# Design Review: A Minibinder for an AP2 Domain Protein from Pseudomonadota

The target is an AP2 domain protein from Pseudomonadota.

Target sequence: MKKFERNGKENGKSAWLVKQSFVGRHITVASIVFDGSDWCLCTHGKSGIRTDRFATLREAKEEALKI

Starting binder: SIHVKAPGILMNGLVRDLLKTFKGLRPKESVEIAKQAIEYLKYQVKLAKKDKDYSKKERKGFVKILKKSIKKLEKAYKKYKPLAKIDALINN

Structure prediction before any mutation:
Amino acid sequence: MKKFERNGKENGKSAWLVKQSFVGRHITVASIVFDGSDWCLCTHGKSGIRTDRFATLREAKEEALKI
Amino acid sequence: SIHVKAPGILMNGLVRDLLKTFKGLRPKESVEIAKQAIEYLKYQVKLAKKDKDYSKKERKGFVKILKKSIKKLEKAYKKYKPLAKIDALINN
């Protein structure tokens, strides 16, 4: 099960960590950061770190759940 | 820049969480996961150095974050490696 944890602020909005259960703890598997215009979801991709842009935090969180 | 800040937050969060997790694992498990994480981060350094979507400043900034994270994991590897050897001797 994934959870979302606030991690400071960027551009006046909370930055977020996406965490996944790992050995009785949670580890960070993605970040969600507002860049002033879009919500940027950063994840681990096959060819490096992947960044996807969304108009809303809700859309970014919904995509993060698919990881 | 978002090209450094967002992935930097991701990597710093991952490494911090792994370092906390290592404290609750058997030493040999911590050694193996630290080794795998170091290899992954070194691969990410290689990719970041070749990524043309980064400016020179952005590339340097992200590579710096990655290298700092690698050093933290290498410190953990060095800490847990002798403990894993002692633990194996006691539990044989």
């Amino acid at each position: 099960m994934k959870k979302f944890e606030r991690n400071g602020k960027e551009n006046g909005k909370s930055a977020w960590l996406v965490k996944q259960s790992f050995v009785g703890r949670h580890i960070t598997v993605a970040s969600i950061v507002f860049d002033g215009s879009d919500w940027c979801l950063c994840t681990h991709g096959k060819s490096g770190i992947r960044t996807d842009r969304f108009a809303t935090l809700r859309e970014a969180k919904e995509e993060a759940l698919k990881i | 820049s978002i090209h450094v800040k967002a992935p930097g937050i991701l990597m710093n969060g991952l490494v911090r969480d792994l370092l906390k997790t290592f404290k609750g694992l058997r030493p040999k498990e911590s050694v193996e996961i630290a080794k795998q994480a170091i290899e992954y981060l070194k691969y990410q350094v290689k990719l970041a150095k070749k990524d043309k979507d980064y400016s020179k400043k952005e590339r340097k900034g992200f590579v710096k974050i990655l290298k700092k994270s690698i050093k933290k994991l290498e410190k953990a590897y060095k800490k847990y490696k002798p403990l894993a050897k002692i633990d194996a001797l006691i539990n044989n």

Every structure and every outcome below is a model's prediction; none has been measured in an experiment.

1. In terms of binding, Leu18Met with Phe62Glu is predicted to be a large step backward from the incumbent, here the starting design. Leu18, on helix 1, only grazes the target's Phe22 and Ile27, while Phe62, on helix 3, packs against the target's Ile49. The model finds no dependable placement for the mutant, so its new contacts can't be read. A charge facing greasy Ile49 is a plausible cost, but the pair doesn't show which change matters. The incumbent stays.

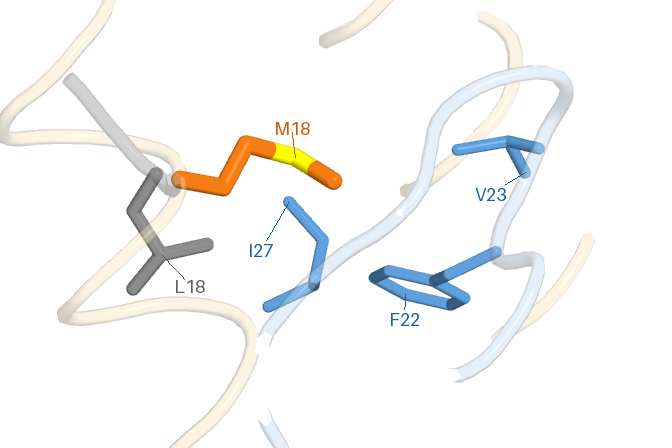
Leu18Met in close-up, with the old side chain gray, the new one orange and the target's Phe22, Val23 and Ile27 blue. Throughout, dashed lines are the polar contacts of just the one model drawn; only those that persist from model to model count as bonds in the text.

2. When you put Arg16Ala and Asp17Asn into the binder, affinity for the target is predicted to fall a long way. Both residues sit on helix 1. Arg16 lies near the target's Lys19, a like charge. Asp17 forms a salt bridge with that same lysine, packs on the target's Ile27 and hydrogen-bonds to its Thr28, backbone included. Asparagine is neutral and can't keep the salt bridge, which may explain part of the loss. The mutant's own pose is too uncertain to say more, and the incumbent is unchanged.

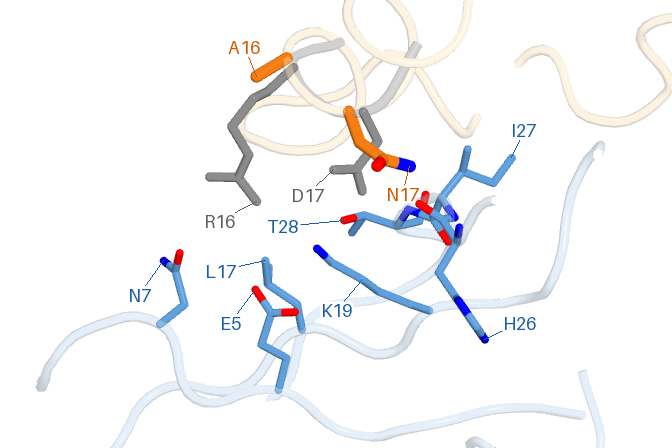
Arg16Ala and Asp17Asn laid onto the earlier design's pose, near the target's Asn7, Lys19, Ile27 and Thr28.

3. With Leu10Asn and Asp17Leu introduced, the predicted affinity of the binder for the target falls sharply. In the incumbent, Leu10 on helix 1 packs across the target's Val29, Ala30, Cys42, Thr43 and His44, and Asp17 holds Lys19 and Thr28 as before. The polarity of the two sites is swapped: a polar amide replaces a greasy side chain, and a greasy one replaces the acid. That mismatch probably hurts, though neither change is isolated and no trustworthy pose emerges. The incumbent carries on.

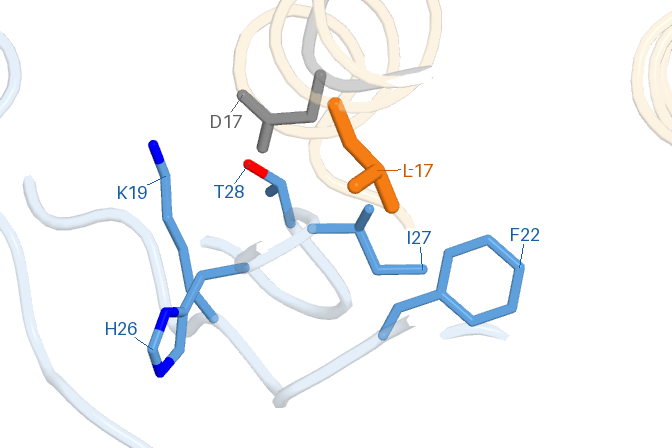
Asp17Leu laid onto the earlier design's pose, near the target's Lys19, Phe22, Ile27 and Thr28.

4. In terms of binding, Leu10Ile with Phe62Gly is predicted to be far behind the incumbent. Leu10 has the broad packing just described; Phe62 rests on the target's Ile49. Isoleucine is as greasy as leucine but differently branched, so it may fill the same site less well, while glycine has no side chain to pack at all. The model can't place this mutant reliably, so the blame can't be divided. Neither change is kept.

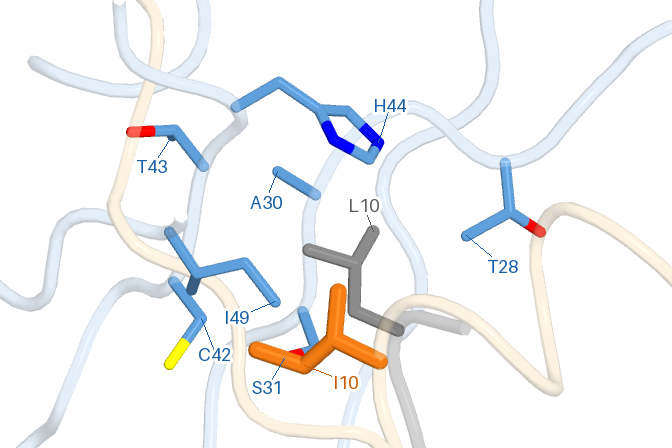
Leu10Ile laid onto the earlier design's pose, near the target's Ala30, Cys42, Thr43 and His44.

5. When you put Asp17Ser and Tyr43Phe into the binder, affinity for the target is predicted to drop heavily. Tyr43, on helix 2, makes only slight contact with the target's Lys46, whereas Asp17 carries the salt bridge to Lys19 and the hydrogen bonds to Thr28. Serine has no charge to offer Lys19, a likely cost. The new pose is unsettled, and the incumbent remains the starting design.

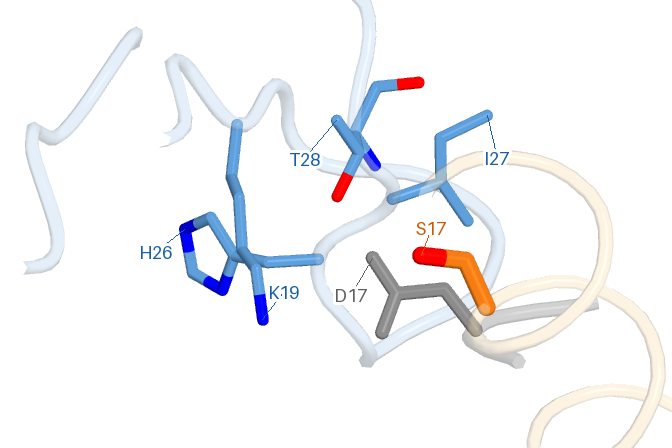
Asp17Ser laid onto the earlier design's pose, near the target's Lys19, Ile27 and Thr28.

6. With Gly8Arg and Thr21Ile introduced, the predicted affinity of the binder for the target rises by a large margin. Residue 8, on helix 1, has no steady contact with the target before or after. Residue 21, further along that helix, packs on the target's Phe22 and Arg25 as threonine, and isoleucine adds Val23. The larger, greasier side chain plausibly suits this patch, though Arg8 arrives with it and could also contribute. Elsewhere, Leu14 now packs on the target's Ile27 and Arg16 hydrogen-bonds to its Asn7. Both changes carry forward in the new incumbent.

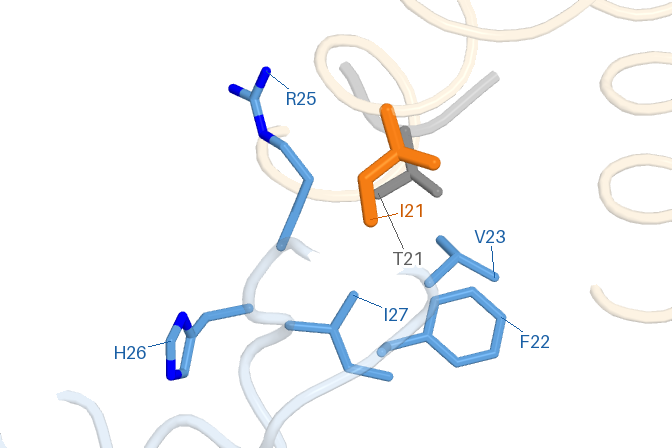
Thr21Ile beside the target's Phe22, Val23 and Arg25.

7. In terms of binding, Gly13Glu with Gln44Ile is predicted to be a large step down from the incumbent. Gly13, on helix 1, hydrogen-bonds to the target's Thr28 through its own backbone; Glu13 instead packs on Leu17 and Thr28. Gln44, on helix 2, hydrogen-bonds to the backbone of the target's Gly45, and Ile44 packs on His44 instead. Isoleucine's side chain can't hydrogen-bond, so that link is gone. Arg16 also loses the target's Asn7. Which change costs more is unclear, and neither is kept.

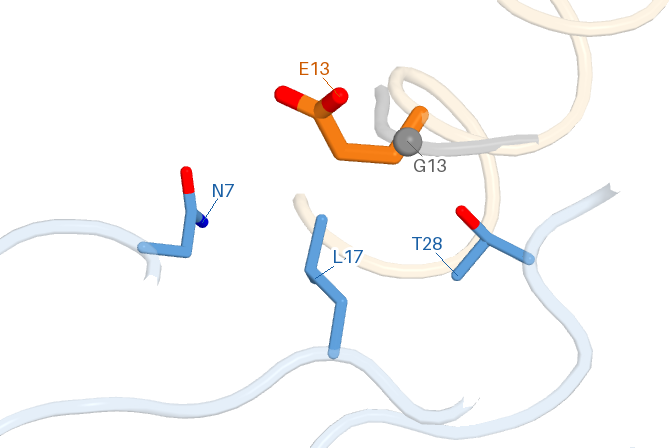
Gly13Glu beside the target's Asn7, Leu17 and Thr28.

8. When you put Ile2Asn and Gln44His into the binder, affinity for the target is predicted to fall far below the incumbent's. Ile2, near the start of helix 1, packs on the target's Val33, Asp35 and Cys40; Asn2 keeps no steady contact. His44 trades the hydrogen bond to Gly45's backbone for packing on the target's Gly48 and Ile49. Losing a greasy anchor at position 2 may weigh heavily, but the two changes come together. The incumbent is unaltered.

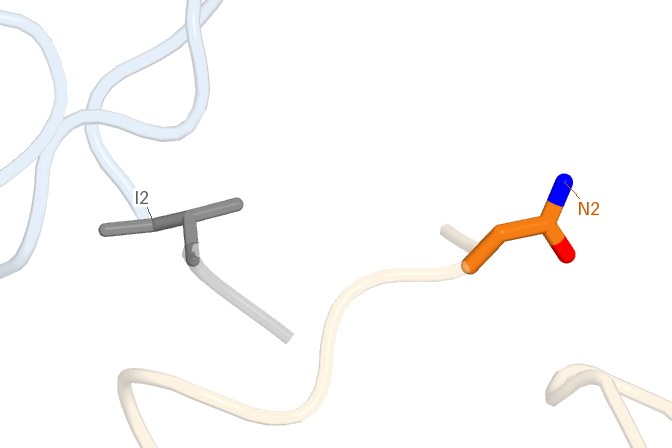
Ile2Asn, with the old binder laid onto the new pose and no target residue close enough to be drawn.

9. With Leu14Gln and Leu47Gln introduced, the predicted affinity of the binder for the target falls steeply. Leu14, on helix 1, packs on the target's Ile27; Leu47, on helix 2, packs on its Gly48. Glutamine's polar amide is a poor partner for Ile27, a likely part of the loss. No clear pose shows what the new side chains touch, and the incumbent keeps both leucines.

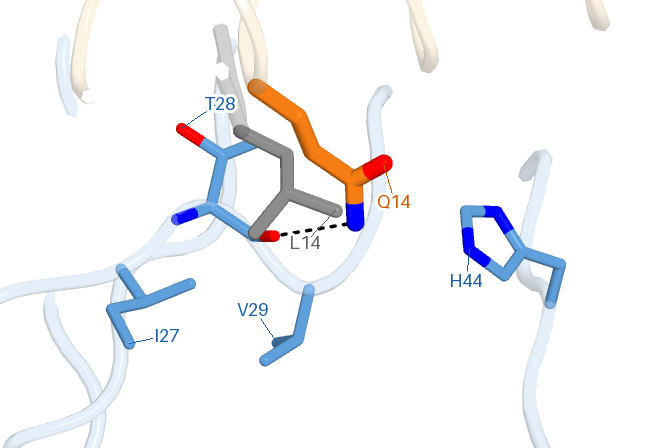
Leu14Gln near the target's Ile27, Thr28, Val29 and His44.

10. In terms of binding, Leu10Phe with Leu14Lys is predicted to be a severe setback against the incumbent. Leu10 covers the target's Val29, Ala30, Cys42, Thr43 and His44, and Leu14 packs on Ile27. Lysine sets a positive charge against that greasy isoleucine, which may be the trouble, but Phe10 is present too and the pose is unresolved. The incumbent holds its place.

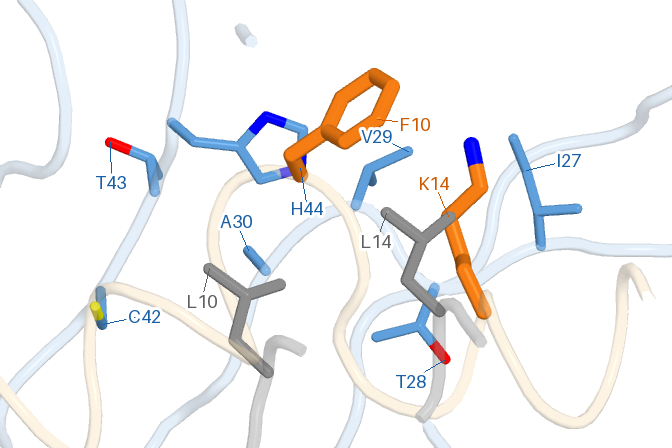
Leu10Phe and Leu14Lys laid onto the earlier design's pose, near the target's Ile27, Val29, Cys42 and His44.

11. When you put His3Arg and Tyr54Phe into the binder, affinity for the target is predicted to fall clearly. His3, on helix 1, has only a marginal contact with the target's Arg53, and Arg3 has none that lasts. Tyr54, in a loop, hydrogen-bonds to the backbone of the target's Ile49 and Thr51; phenylalanine lacks the hydroxyl and loses both bonds, a probable cost. Gln44 gains a bond to Ile49's backbone, but Pro7 loses its packing there. The incumbent stands.

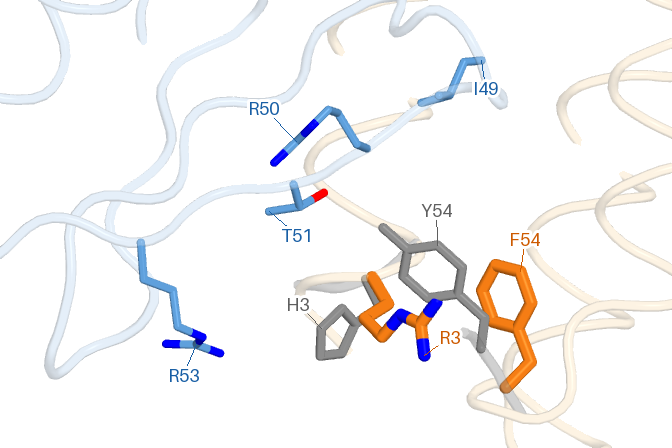
His3Arg and Tyr54Phe near the target's Ile49, Thr51 and Arg53.

12. With Gln44Glu and Tyr54Phe introduced, the predicted affinity of the binder for the target falls, again plainly. Glu44 leaves the backbone of the target's Gly45 for that of Ile49, and also packs on Ile49 and Gly48. Phe54 again keeps no steady contact. The missing hydroxyl is a reasonable suspect, since Glu44 finds new partners, but its own effect isn't separated. Neither change enters the incumbent.

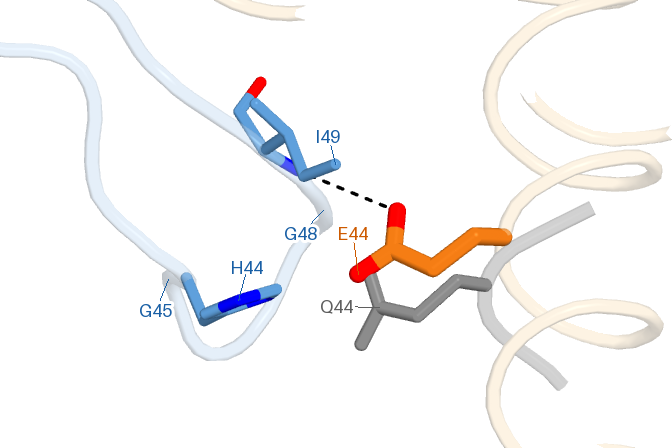
Gln44Glu beside the target's His44, Gly45, Gly48 and Ile49.

13. In terms of binding, Leu10Ile with Leu18Thr is predicted to be much worse than the incumbent. Leu10 is the broadly packed residue of helix 1, and Leu18 skims the target's Phe22 and Ile27. Threonine is smaller and more polar than leucine, so it may suit those greasy neighbors less. The mutant has no firm pose, and the two effects can't be told apart. Both leucines stay.

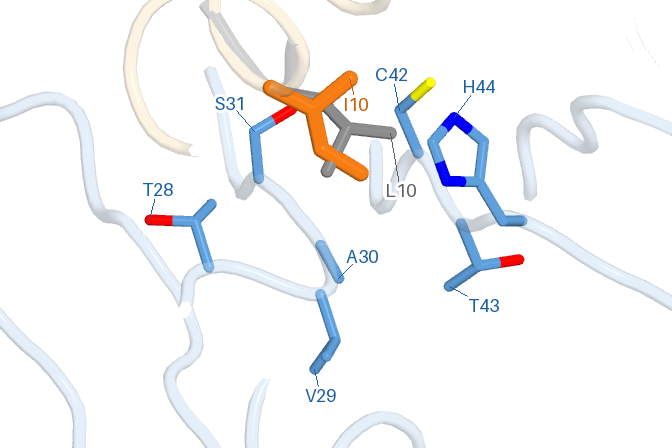
Leu10Ile near the target's Val29, Ala30, Cys42 and His44.

14. When you put Leu10Phe and Leu14Tyr into the binder, affinity for the target is predicted to hold about level. Phe10 keeps every contact Leu10 makes and adds the target's Thr28; Tyr14 still packs on Ile27. Both sites seem to accept an aromatic ring, at least together. Small losses appear elsewhere, including Tyr54's bond to Ile49's backbone. With no advantage shown, the incumbent keeps its leucines.

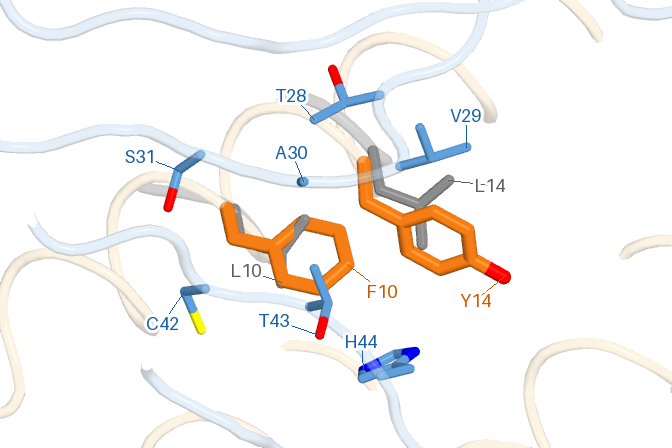
Leu10Phe and Leu14Tyr near the target's Thr28, Val29, Cys42 and His44.

15. With Leu18Val and Leu66Met introduced, the predicted affinity of the binder for the target falls drastically. Leu18 lightly touches the target's Phe22 and Ile27; Leu66, on helix 3, packs on Ile49. Both replacements are still greasy, and the known contacts don't explain so large a drop. Without a dependable pose, the cause stays open. The incumbent is retained.

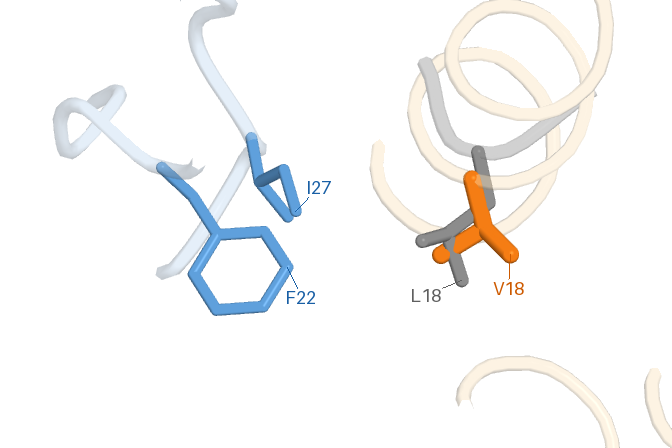
Leu18Val near the target's Phe22 and Ile27.

16. In terms of binding, Lys5Pro with Tyr54Phe is predicted to be a large retreat from the incumbent. Lys5, on helix 1, forms a salt bridge with the target's Glu10; Pro5 packs on Val33 instead. Arg8 picks up the bridge to Glu10, yet Ile2 loses the target's Val33, Asp35 and Cys40. Phe54 again loses the bonds to the backbone of Ile49 and Thr51. Proline is disruptive within a helix, which may explain the disturbance near Ile2. Neither change is adopted.

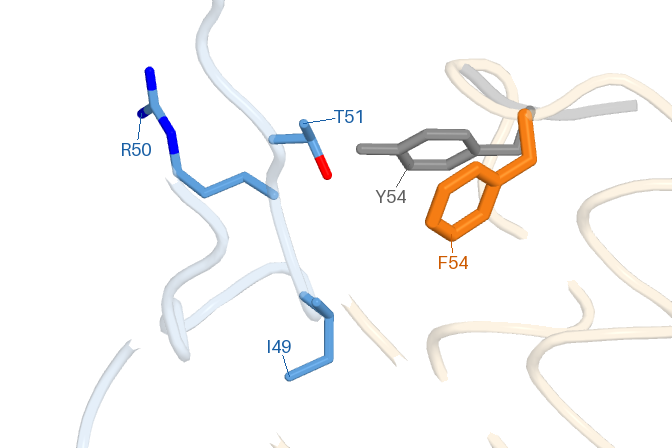
Tyr54Phe near the target's Ile49, Arg50 and Thr51.

17. When you put Arg16Leu and Asp17Asn into the binder, affinity for the target is predicted to collapse relative to the incumbent. Arg16 now hydrogen-bonds to the target's Asn7 while still lying near Lys19; Asp17 keeps its salt bridge to Lys19 and its bonds to Thr28. Neutral asparagine can't supply that bridge, a likely cost, though Leu16 also gives up a polar partner. The pose is unclear, and the incumbent is untouched.

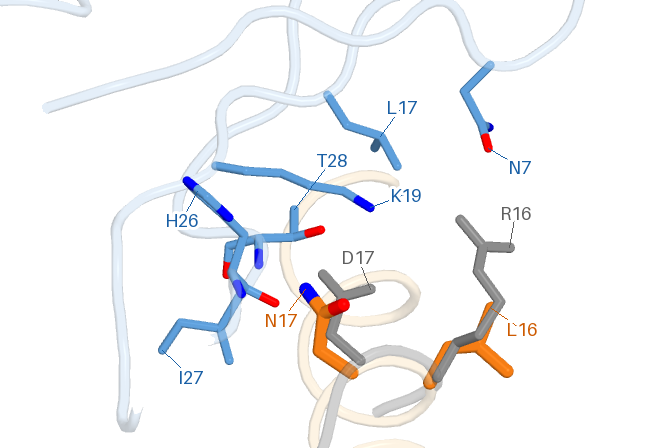
Arg16Leu and Asp17Asn laid onto the earlier design's pose, near the target's Asn7, Lys19, Ile27 and Thr28.

18. With Pro7Phe and Gln36Gly introduced, the predicted affinity of the binder for the target rises clearly. Residue 7, on helix 1, packs on the target's Cys42 and Ile49 both before and after; phenylalanine brings a larger aromatic surface to the same spot, which may help. Residue 36, on helix 2, has no steady contact either way, so its part is unknown. Tyr40 and Tyr43 gain hydrogen bonds to the backbone of the target's Gly45 and Lys46. Both changes join Arg8 and Ile21 in the new incumbent.

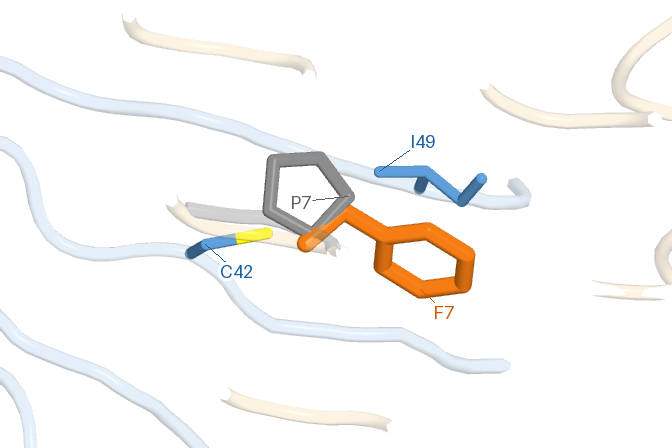
Pro7Phe beside the target's Cys42 and Ile49.

19. In terms of binding, Tyr40Ala with Phe62Gly is predicted to be neither a gain nor a loss of note against the incumbent. Tyr40, on helix 2, packs on and hydrogen-bonds to the target's His44 and also bonds to Gly45's backbone; Ala40 keeps none of this. Gly62 barely reaches Ile49. New contacts from Ile2 to Cys40 and from His3 to Ile49 and Thr51 may compensate. The incumbent retains both aromatic residues.

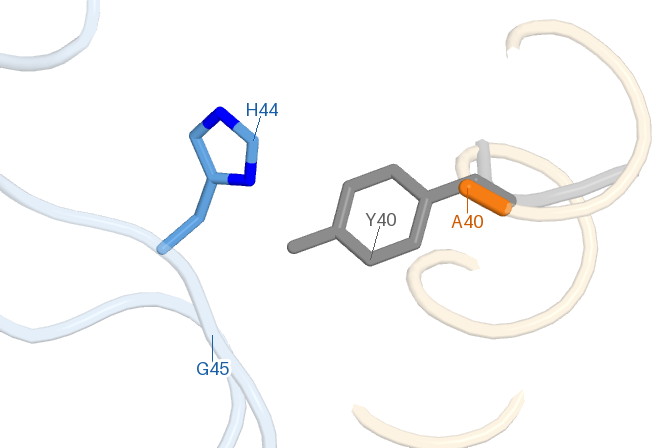
Tyr40Ala beside the target's His44 and Gly45.

The overall best is therefore the incumbent carrying Gly8Arg, Thr21Ile, Pro7Phe and Gln36Gly, predicted to be far better than the starting design.

Final binder: SIHVKAFRILMNGLVRDLLKIFKGLRPKESVEIAKGAIEYLKYQVKLAKKDKDYSKKERKGFVKILKKSIKKLEKAYKKYKPLAKIDALINN

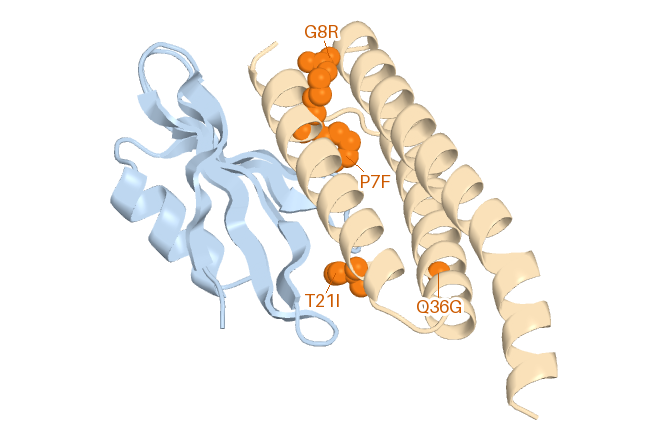
The whole final complex, with the target pale blue, the binder pale orange and the side chains that differ from the start as orange spheres.

The predictions favor a binder whose first helix does most of the work. Position 10 wants a large greasy side chain: leucine serves, and phenylalanine holds level alongside Tyr14, while mutants with asparagine or isoleucine fare much worse. Position 14, against the target's Ile27, accepts leucine or tyrosine; mutants with glutamine or lysine lose heavily. Position 17 favors aspartate, facing Lys19 and Thr28, since every mutant with asparagine, serine or leucine there drops far, though always with a second change. Isoleucine at 21 and phenylalanine at 7 appear in the improved designs, each with a partner whose role is unresolved.

Around this core, the predictions favor keeping Ile2 on its greasy patch, Lys5 opposite Glu10, Gly13 by Thr28, and Leu18, whose replacements all accompany large losses the contacts don't fully explain. Tyr54 deserves its hydroxyl: all three mutants without it do worse. Gln44 is also best left alone. Tyr40 and Phe62 look more forgiving, since losing both together costs little in the final background, but a charge at 62 remains a risk. Above all, avoid polar or charged groups against the greasy strands, and avoid removing the acid that answers Lys19.